User: The target is a GIY-YIG domain-containing protein from Bacillota, and its binding site poses a mixed chemical problem. A helix offers Leu49 and Leu53 beside charged Asp50 and Lys54, a strand from Val72 to Glu77 offers backbone as well as side chains, and a loop puts Phe109 next to polar Thr112 and Ser113. A binder has to cover the greasy parts without stranding the polar ones. These are the starting sequences.

Target: MKQEGHSPKGTPFYCCQEFIYRKGRISMNYTYILTCADGTFYCGWTNDLDKRLKVHNQGKGAKYTKPRRPVVLSYYEAFETKQEAMSREYAIKHMSRAEKEHLIKKTGFQRTS
Starting binder: EKEQLRILAINIRYANFGTPEFVKSLFRRMAEILGMKDVDKDMKEVDEKMKKSEEERNKFFEKKADEYEKKIDALQ

The predicted pose of the binder on its target:
């Protein structure tokens, strides 16, 4: 599915050590992977993960995810700038399915059904 | 790891979109990782709430996610 990223730079941050959840006091930018009902992946970015997941499941998120609902959040990385999150989104979109599965298995949440 | 738990809590907060089986799988996974003891009670509560209005279900899942997030924050 389509997402447009124009930043070629952006080294991924360590998502498991540096950005441990804090009670929403810092505005962050997120790159995320959803697992759709048909088992396919969707990658995007947002500044509000909770809101974005809700929007996708309401059918207002993207053309790709609308017919493939419900979707679940399987993976995210947090960045200080939107440019970093957009750059990472581009990189993840160009990964193979096996590479995305590796990210999810290592630090994410695998959908069990 | 705490990131897996936070992802799971986010999914629980918006679980209203899923089937009862899917929703219960999220709660079982959370209970398993956190070592919780009231799993059967939670499963029965999920079954009952899934029969309620959309607004009531949303409130239930938001409350449960808040409770889990507090437990996750305490894990330091």

How far can the answers be trusted?

Model: Every structure here, and every verdict on binding, is computed rather than measured. Whether any of these designs really binds is unknown.

User: Start with R6M. Binder Arg6, on helix 1, only grazes target Tyr76. Is the design predicted to be a worse binder after this substitution than the current lead is?

Model: Yes, it is predicted to bind worse, so Arg6 stays. With Met6 the model no longer settles on one placement. The swap removes a positive charge, but so slight a contact doesn't really explain the result.

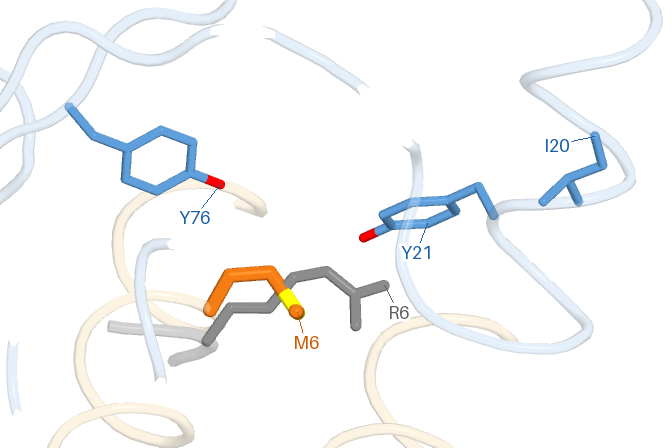
Close-up of R6M, with the old side chain in gray, the new one in orange and target residues Ile20, Tyr21 and Tyr76 in blue. Throughout, dashed lines are the polar contacts of just the one model drawn; the text goes by what most predictions agree on, which may be fewer bonds.

User: Next is E69Q, on helix 4, where binder Glu69 has no lasting contact with the target. Briefly: E69Q and predicted binding?

Model: Impairs it, and Glu69 is kept. The pose becomes uncertain again. Glutamine is nearly the same size but uncharged, and nothing in the contacts shows why that should matter.

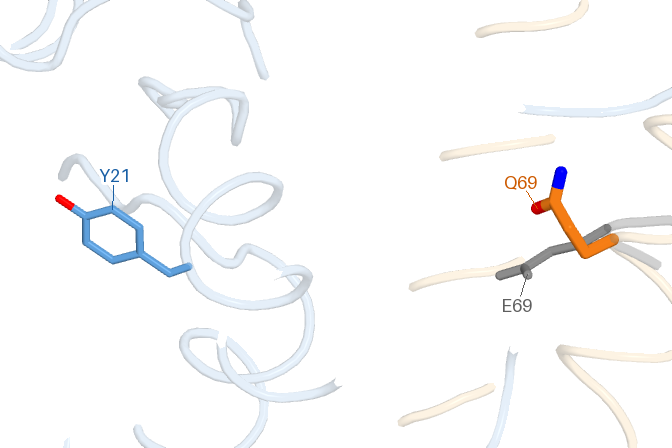
Close-up of E69Q, with target residue Tyr21 drawn.

User: V39T is on helix 3, and binder Val39 doesn't steadily touch the target either. We're deciding which designs to keep, so should this variant be expected to bind worse than the current lead?

Model: No, about the same is expected, and the current lead stays unchanged. Thr39 makes no steady contact either, which fits a position away from the interface.

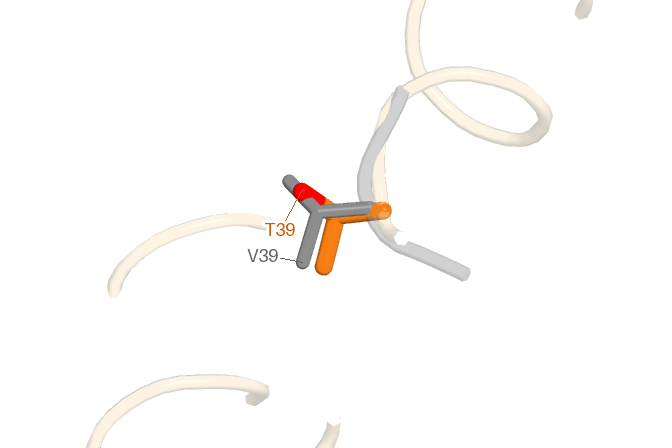
Close-up of V39T, with the old binder laid onto the new pose and no target residue close enough to be drawn.

User: Now N11V, in the middle of helix 1. Binder Asn11 rests against target Val72 and Leu73, and its side chain hydrogen-bonds to the backbone of Leu73. True or false: N11V makes the binder a weaker predicted binder?

Model: True, and by a wide margin, so Asn11 stays. No reliable pose remains. Valine's side chain cannot hydrogen-bond, so it probably leaves the strand's backbone unsatisfied.

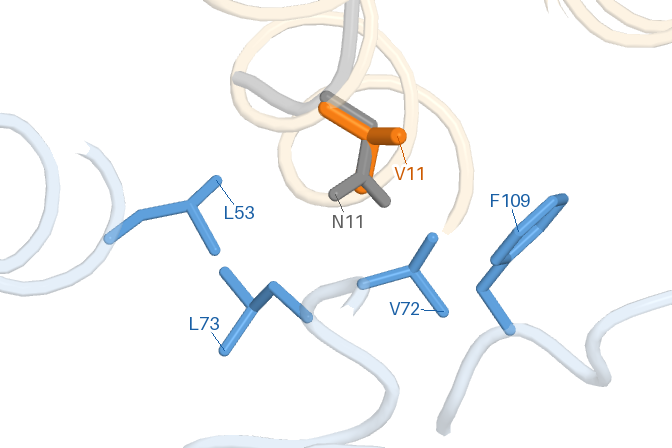
Close-up of N11V, laid onto the earlier design's pose, with target residues Leu53, Val72, Leu73 and Phe109.

User: This round pairs E1D with Y14F. Binder Glu1, in the loop at the start of the chain, has no steady contact. Tyr14, on helix 1, lies against target Asp50, Leu53 and Lys54. Is the pair predicted to bind worse than the current lead?

Model: No, it is predicted to bind better, and both substitutions enter the current lead. Asp1 now lightly touches target Thr107, while Phe14 covers the same three residues Tyr14 did. Because the two arrive together, the gain can't be assigned to either.

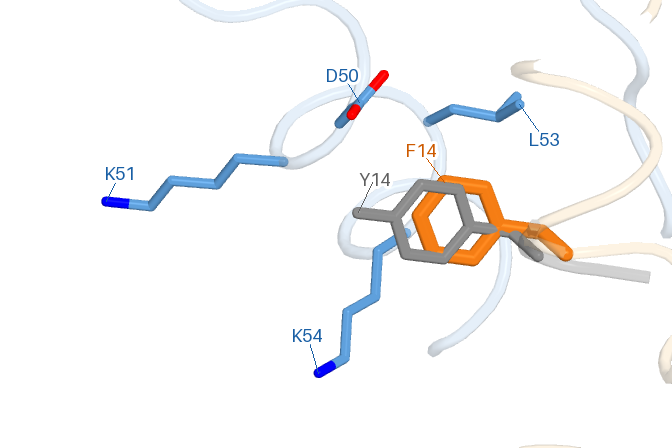
Close-up of Y14F, with target residues Asp50, Lys51, Leu53 and Lys54.

User: One position before Phe14, binder Arg13 forms a salt bridge with target Asp50. Briefly: R13H and predicted binding?

Model: Impairs it, severely, so Arg13 stays. The model finds no dependable pose for the variant. Histidine is shorter and often uncharged, so it is likely a poor partner for Asp50.

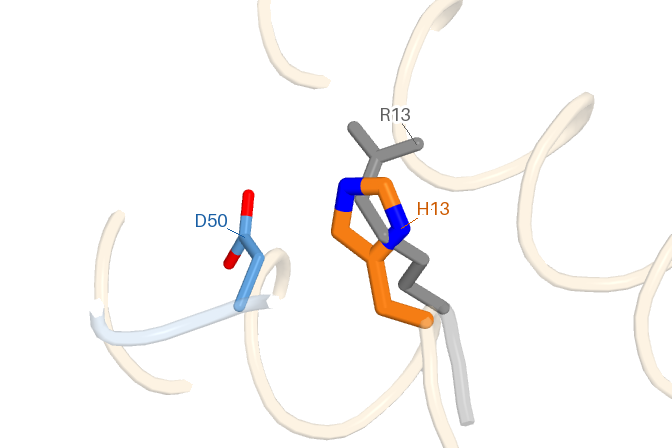
Close-up of R13H, with target residue Asp50.

User: Suppose F14Y is combined with E69A. Binder Phe14 packs against target Asp50, Leu53 and Lys54, while Glu69 sits near Asp50 with the same negative charge. Should this variant be expected to bind worse than the current lead?

Model: Yes, worse, and neither substitution is kept. Tyr14 keeps the packing and adds hydrogen bonds to Asp50's side chain and backbone, and Ala69 packs on target Ile20. Yet the whole pose shifts, and binder Ile7 and Phe22 lose contacts with target Tyr75 and Phe109. The pair leaves the blame undivided.

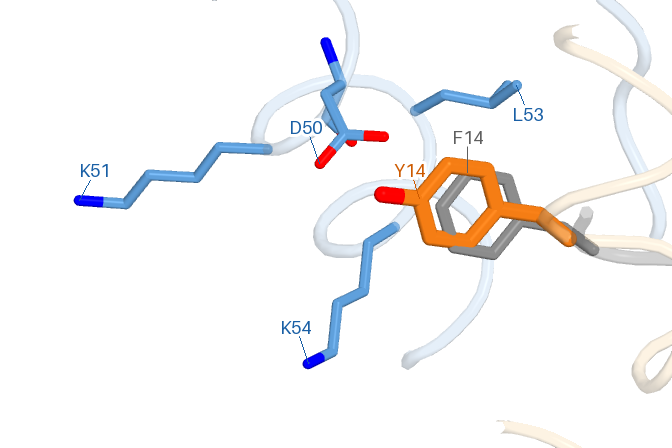
Close-up of F14Y, with target residues Asp50, Lys51, Leu53 and Lys54.

User: On helix 2, binder Ser25 has no steady target contact. True or false: S25E makes the binder a weaker predicted binder?

Model: False, it becomes a stronger one, and Glu25 joins the current lead. It packs on target Thr112 and hydrogen-bonds to that residue's side chain and backbone. The likely reason is reach: glutamate is longer than serine and still polar. Binder Gln4 also hydrogen-bonds to the backbone of target Gly108.

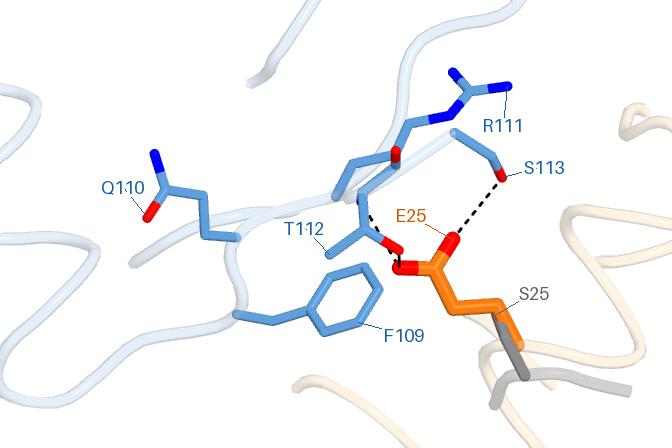
Close-up of S25E, with target residues Phe109, Gln110, Arg111, Thr112 and Ser113.

User: Then E25Y together with D73W. Binder Glu25 has those contacts with Thr112, and Asp73, on helix 4, just brushes target Arg22. Is the result predicted to be a worse binder than the current lead?

Model: Yes, it is predicted to bind worse, so Glu25 and Asp73 stay. Tyr25 packs on target Phe109, Gln110 and Thr112 and hydrogen-bonds to the backbone of Gln110, but the bonds to Thr112 are gone. Trp73 holds nothing steadily. Binder Leu26 also loses Phe109. With two substitutions, the cause stays open.

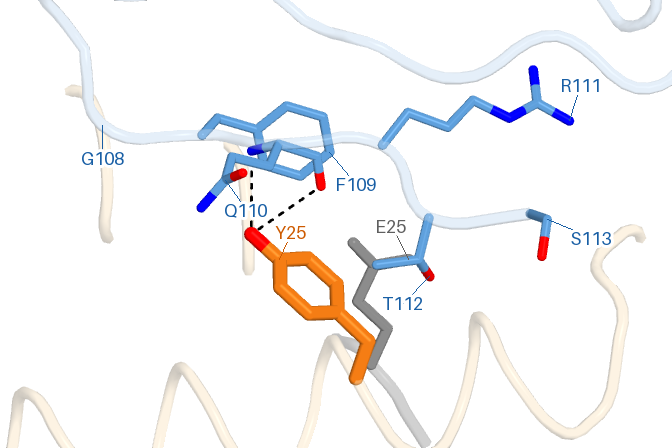
Close-up of E25Y, with target residues Gly108 through Ser113.

User: Another pair is F17S with R29E. Binder Phe17, near the end of helix 1, packs on target Asn57, and Arg29, on helix 2, packs on Phe109. Briefly: the pair and predicted binding?

Model: Impairs it, and both original residues are kept. Ser17 only skims Asn57 and Pro70, and Glu29 has just a faint contact with Phe109. Both positions lose packing, so neither can be singled out, and a new hydrogen bond from Glu25 to the backbone of target Ser113 doesn't make up for it.

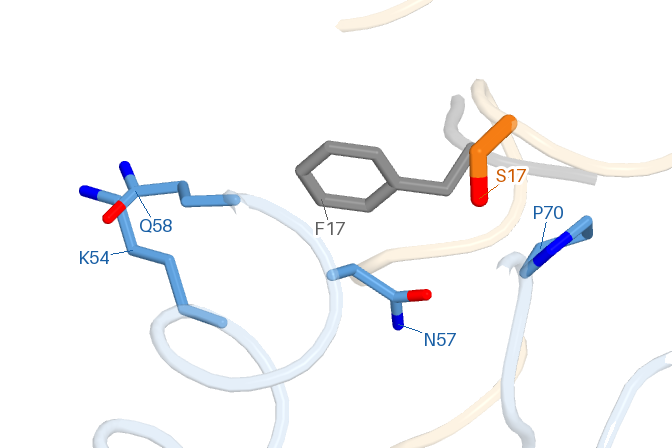
Close-up of F17S, with target residues Lys54, Asn57, Gln58 and Pro70.

User: What about K2R with E25K? Binder Lys2, on helix 1, sits near target Arg22, like charge beside like. Glu25 packs on and hydrogen-bonds to Thr112. Should this variant be expected to bind worse than the current lead?

Model: Yes, much worse, so neither is carried forward. Arg2 packs on the target's own Tyr14. Lys25 keeps the hydrogen bonds to Thr112 but not the packing, and binder Arg29 loses Phe109. Reversing the charge at position 25, in a region that includes target Arg111, may contribute, though K2R clouds the reading.

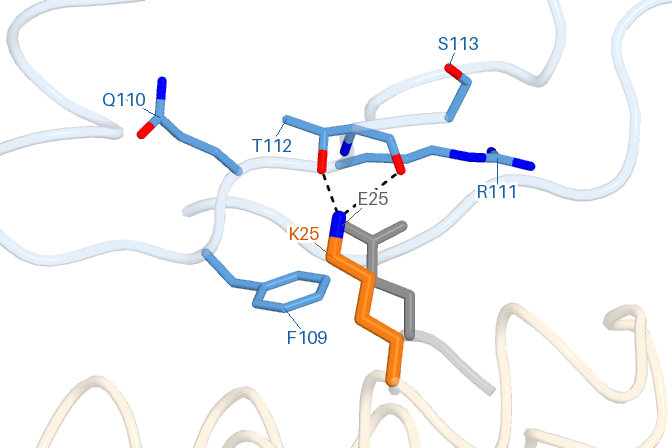
Close-up of E25K, with target residues Phe109, Gln110, Arg111, Thr112 and Ser113.

User: Take F14Y by itself, then. Binder Phe14 still packs on target Asp50, Leu53 and Lys54. True or false: F14Y makes the binder a weaker predicted binder?

Model: True, and much weaker, so Phe14 stays. Tyr14 keeps the packing and gains a hydrogen bond to Asp50's backbone, while Glu25 loses its packing on Thr112. Perhaps the added hydroxyl costs more to bury than its bond returns.

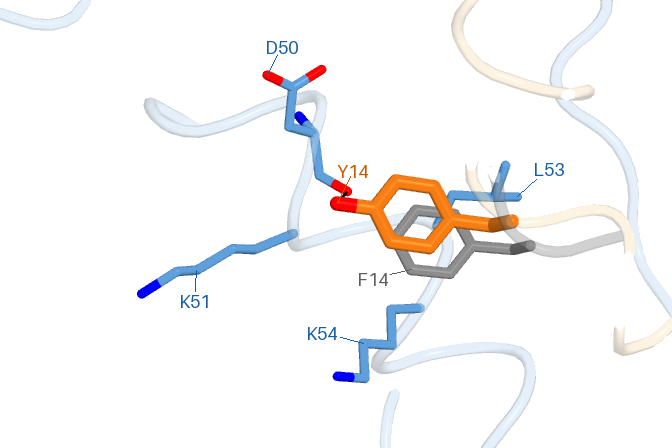
Close-up of F14Y on its own, with target residues Asp50, Lys51, Leu53 and Lys54.

User: F17E tests position 17 without a partner. Binder Phe17 packs on target Asn57. Is the variant predicted to bind worse than the current lead?

Model: Yes, it is predicted to bind far worse, and Phe17 is retained. Glu17 makes only marginal contact with Asn57 and Pro70. A charged chain probably can't replace the broad aromatic surface.

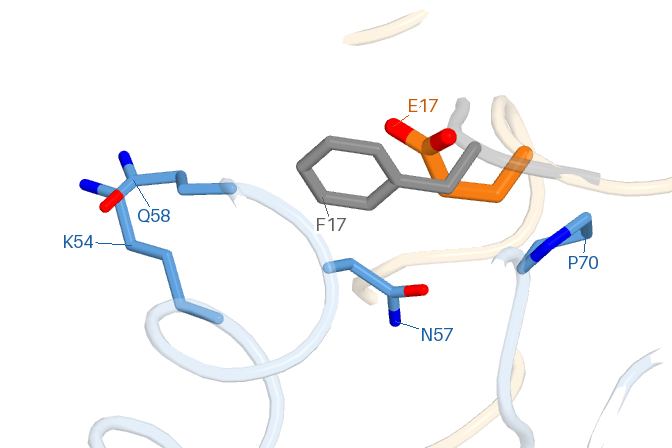
Close-up of F17E, with target residues Lys54, Asn57, Gln58 and Pro70.

User: Binder Phe22, on helix 2, packs on target Val72, Phe109 and Arg111. Briefly: F22G and predicted binding?

Model: Impairs it, heavily, so Phe22 stays. The model can't place the variant with confidence. Glycine has no side chain, so all that packing surface disappears.

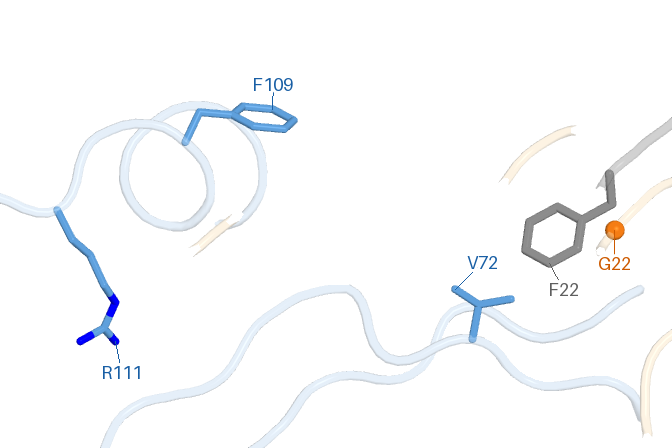
Close-up of F22G, with target residues Val72, Phe109 and Arg111.

User: L26M is a gentler swap. Binder Leu26, also on helix 2, packs on target Phe109. Should this variant be expected to bind worse than the current lead?

Model: Yes, worse, so Leu26 remains. Met26 still packs on Phe109, but neighboring Glu25 loses its packing on Thr112. Methionine's more flexible chain might fit less neatly, though the contacts explain this only in part.

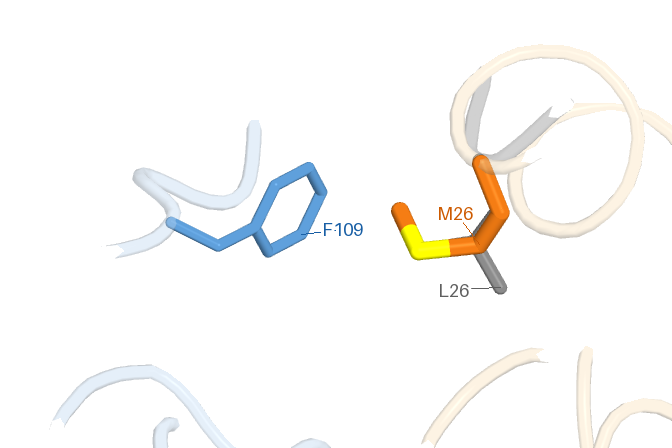
Close-up of L26M, with target residue Phe109.

User: Near the start of helix 1, binder Glu3 packs on target Tyr76. True or false: E3R makes the binder a weaker predicted binder?

Model: False, it becomes a much stronger one, and Arg3 enters the current lead. It still packs on Tyr76 and now hydrogen-bonds to that residue's backbone. Arginine's longer, positively charged chain can plausibly do both jobs. Glu25 also gains a hydrogen bond to the backbone of target Ser113.

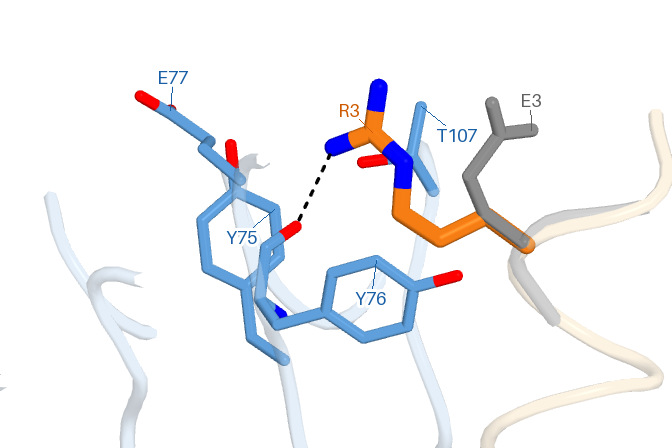
Close-up of E3R, with target residues Tyr75, Tyr76, Glu77 and Thr107.

User: Does Arg3 change the picture for F17E? Binder Phe17 still packs on target Asn57. Is the variant predicted to bind worse than the current lead?

Model: Yes, it is still predicted to bind worse, so Phe17 stays. This time Glu17 does pack on Asn57, so touching that residue isn't enough. The loss of aromatic surface remains the likeliest reason.

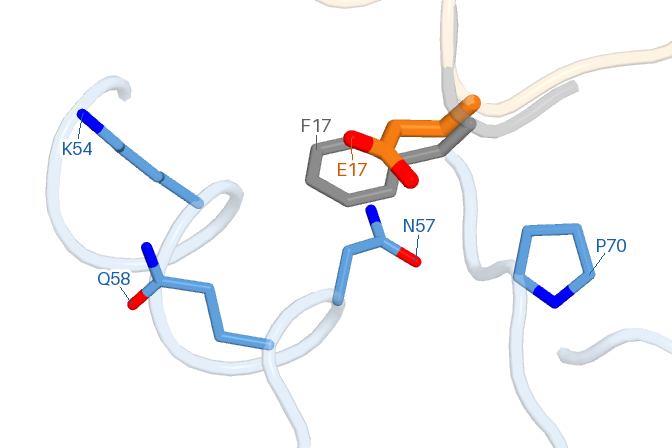
Close-up of F17E in the design carrying Arg3, with target residues Lys54, Asn57, Gln58 and Pro70.

User: Back to binder Asn11, which packs on target Leu73 and hydrogen-bonds to its backbone. Briefly: N11W and predicted binding?

Model: Impairs it, by a large margin, and Asn11 is kept. No trustworthy pose survives. Tryptophan is far bulkier than asparagine and probably doesn't fit against the strand.

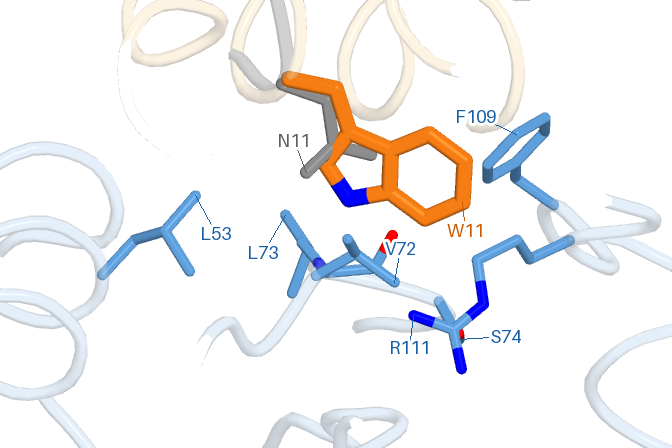
Close-up of N11W, laid onto the earlier design's pose, with target residues Leu53, Val72, Leu73, Ser74, Phe109 and Arg111.

User: And N11Y, which replaces the same Leu73 contacts with a ring that carries a hydroxyl? Should it be expected to bind worse than the current lead?

Model: Yes, much worse, so Asn11 stays here too. The pose is again unresolved. Tyrosine can hydrogen-bond, so size is the likelier obstacle.

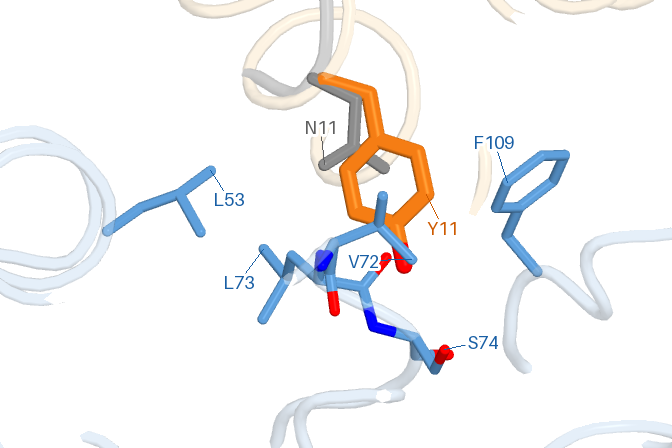
Close-up of N11Y, laid onto the earlier design's pose, with target residues Leu53, Val72, Leu73, Ser74 and Phe109.

User: Which design comes out best, and what does this target want from a binder?

Model: The best is the current lead, carrying E1D, E3R, Y14F and S25E. It is predicted to bind far better than the starting design.

Final binder: DKRQLRILAINIRFANFGTPEFVKELFRRMAEILGMKDVDKDMKEVDEKMKKSEEERNKFFEKKADEYEKKIDALQ

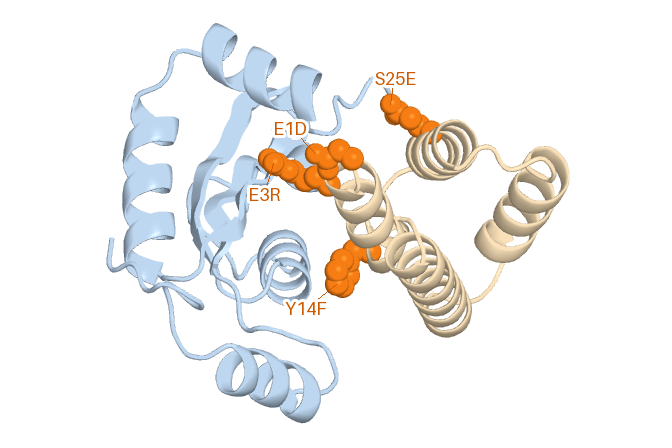
The whole final complex, with the target in pale blue, the binder in pale orange and the side chains that differ from the start as orange spheres.

The predictions favor a helix 1 that meets the strand with polar precision. Position 11 wants a compact side chain that can hydrogen-bond to Leu73's backbone: valine, tryptophan and tyrosine all fail there in the model. Position 3 favors arginine, which reaches Tyr76's backbone while covering its side chain. Position 13 wants arginine's positive charge facing Asp50.

Further along that helix, the predictions favor plain aromatic surface. Phenylalanine beats tyrosine at position 14, even though tyrosine gains hydrogen bonds. At 17, glutamate loses to phenylalanine in both backgrounds, and serine did no better in a pair.

On helix 2, Phe22 and Leu26 serve the greasy patch around Phe109, and neither glycine at 22 nor methionine at 26 is a good substitute. Position 25 favors glutamate, long and negatively charged, to hold Thr112. Tyrosine and lysine look worse there, though each was tried only alongside another substitution.

What to avoid, then, is bulk at 11, extra polarity at 14, charge at 17 and lost packing at 22. Away from the interface, V39T changes little, yet E69Q hurts without an evident reason, so a residue that touches nothing isn't automatically free to change.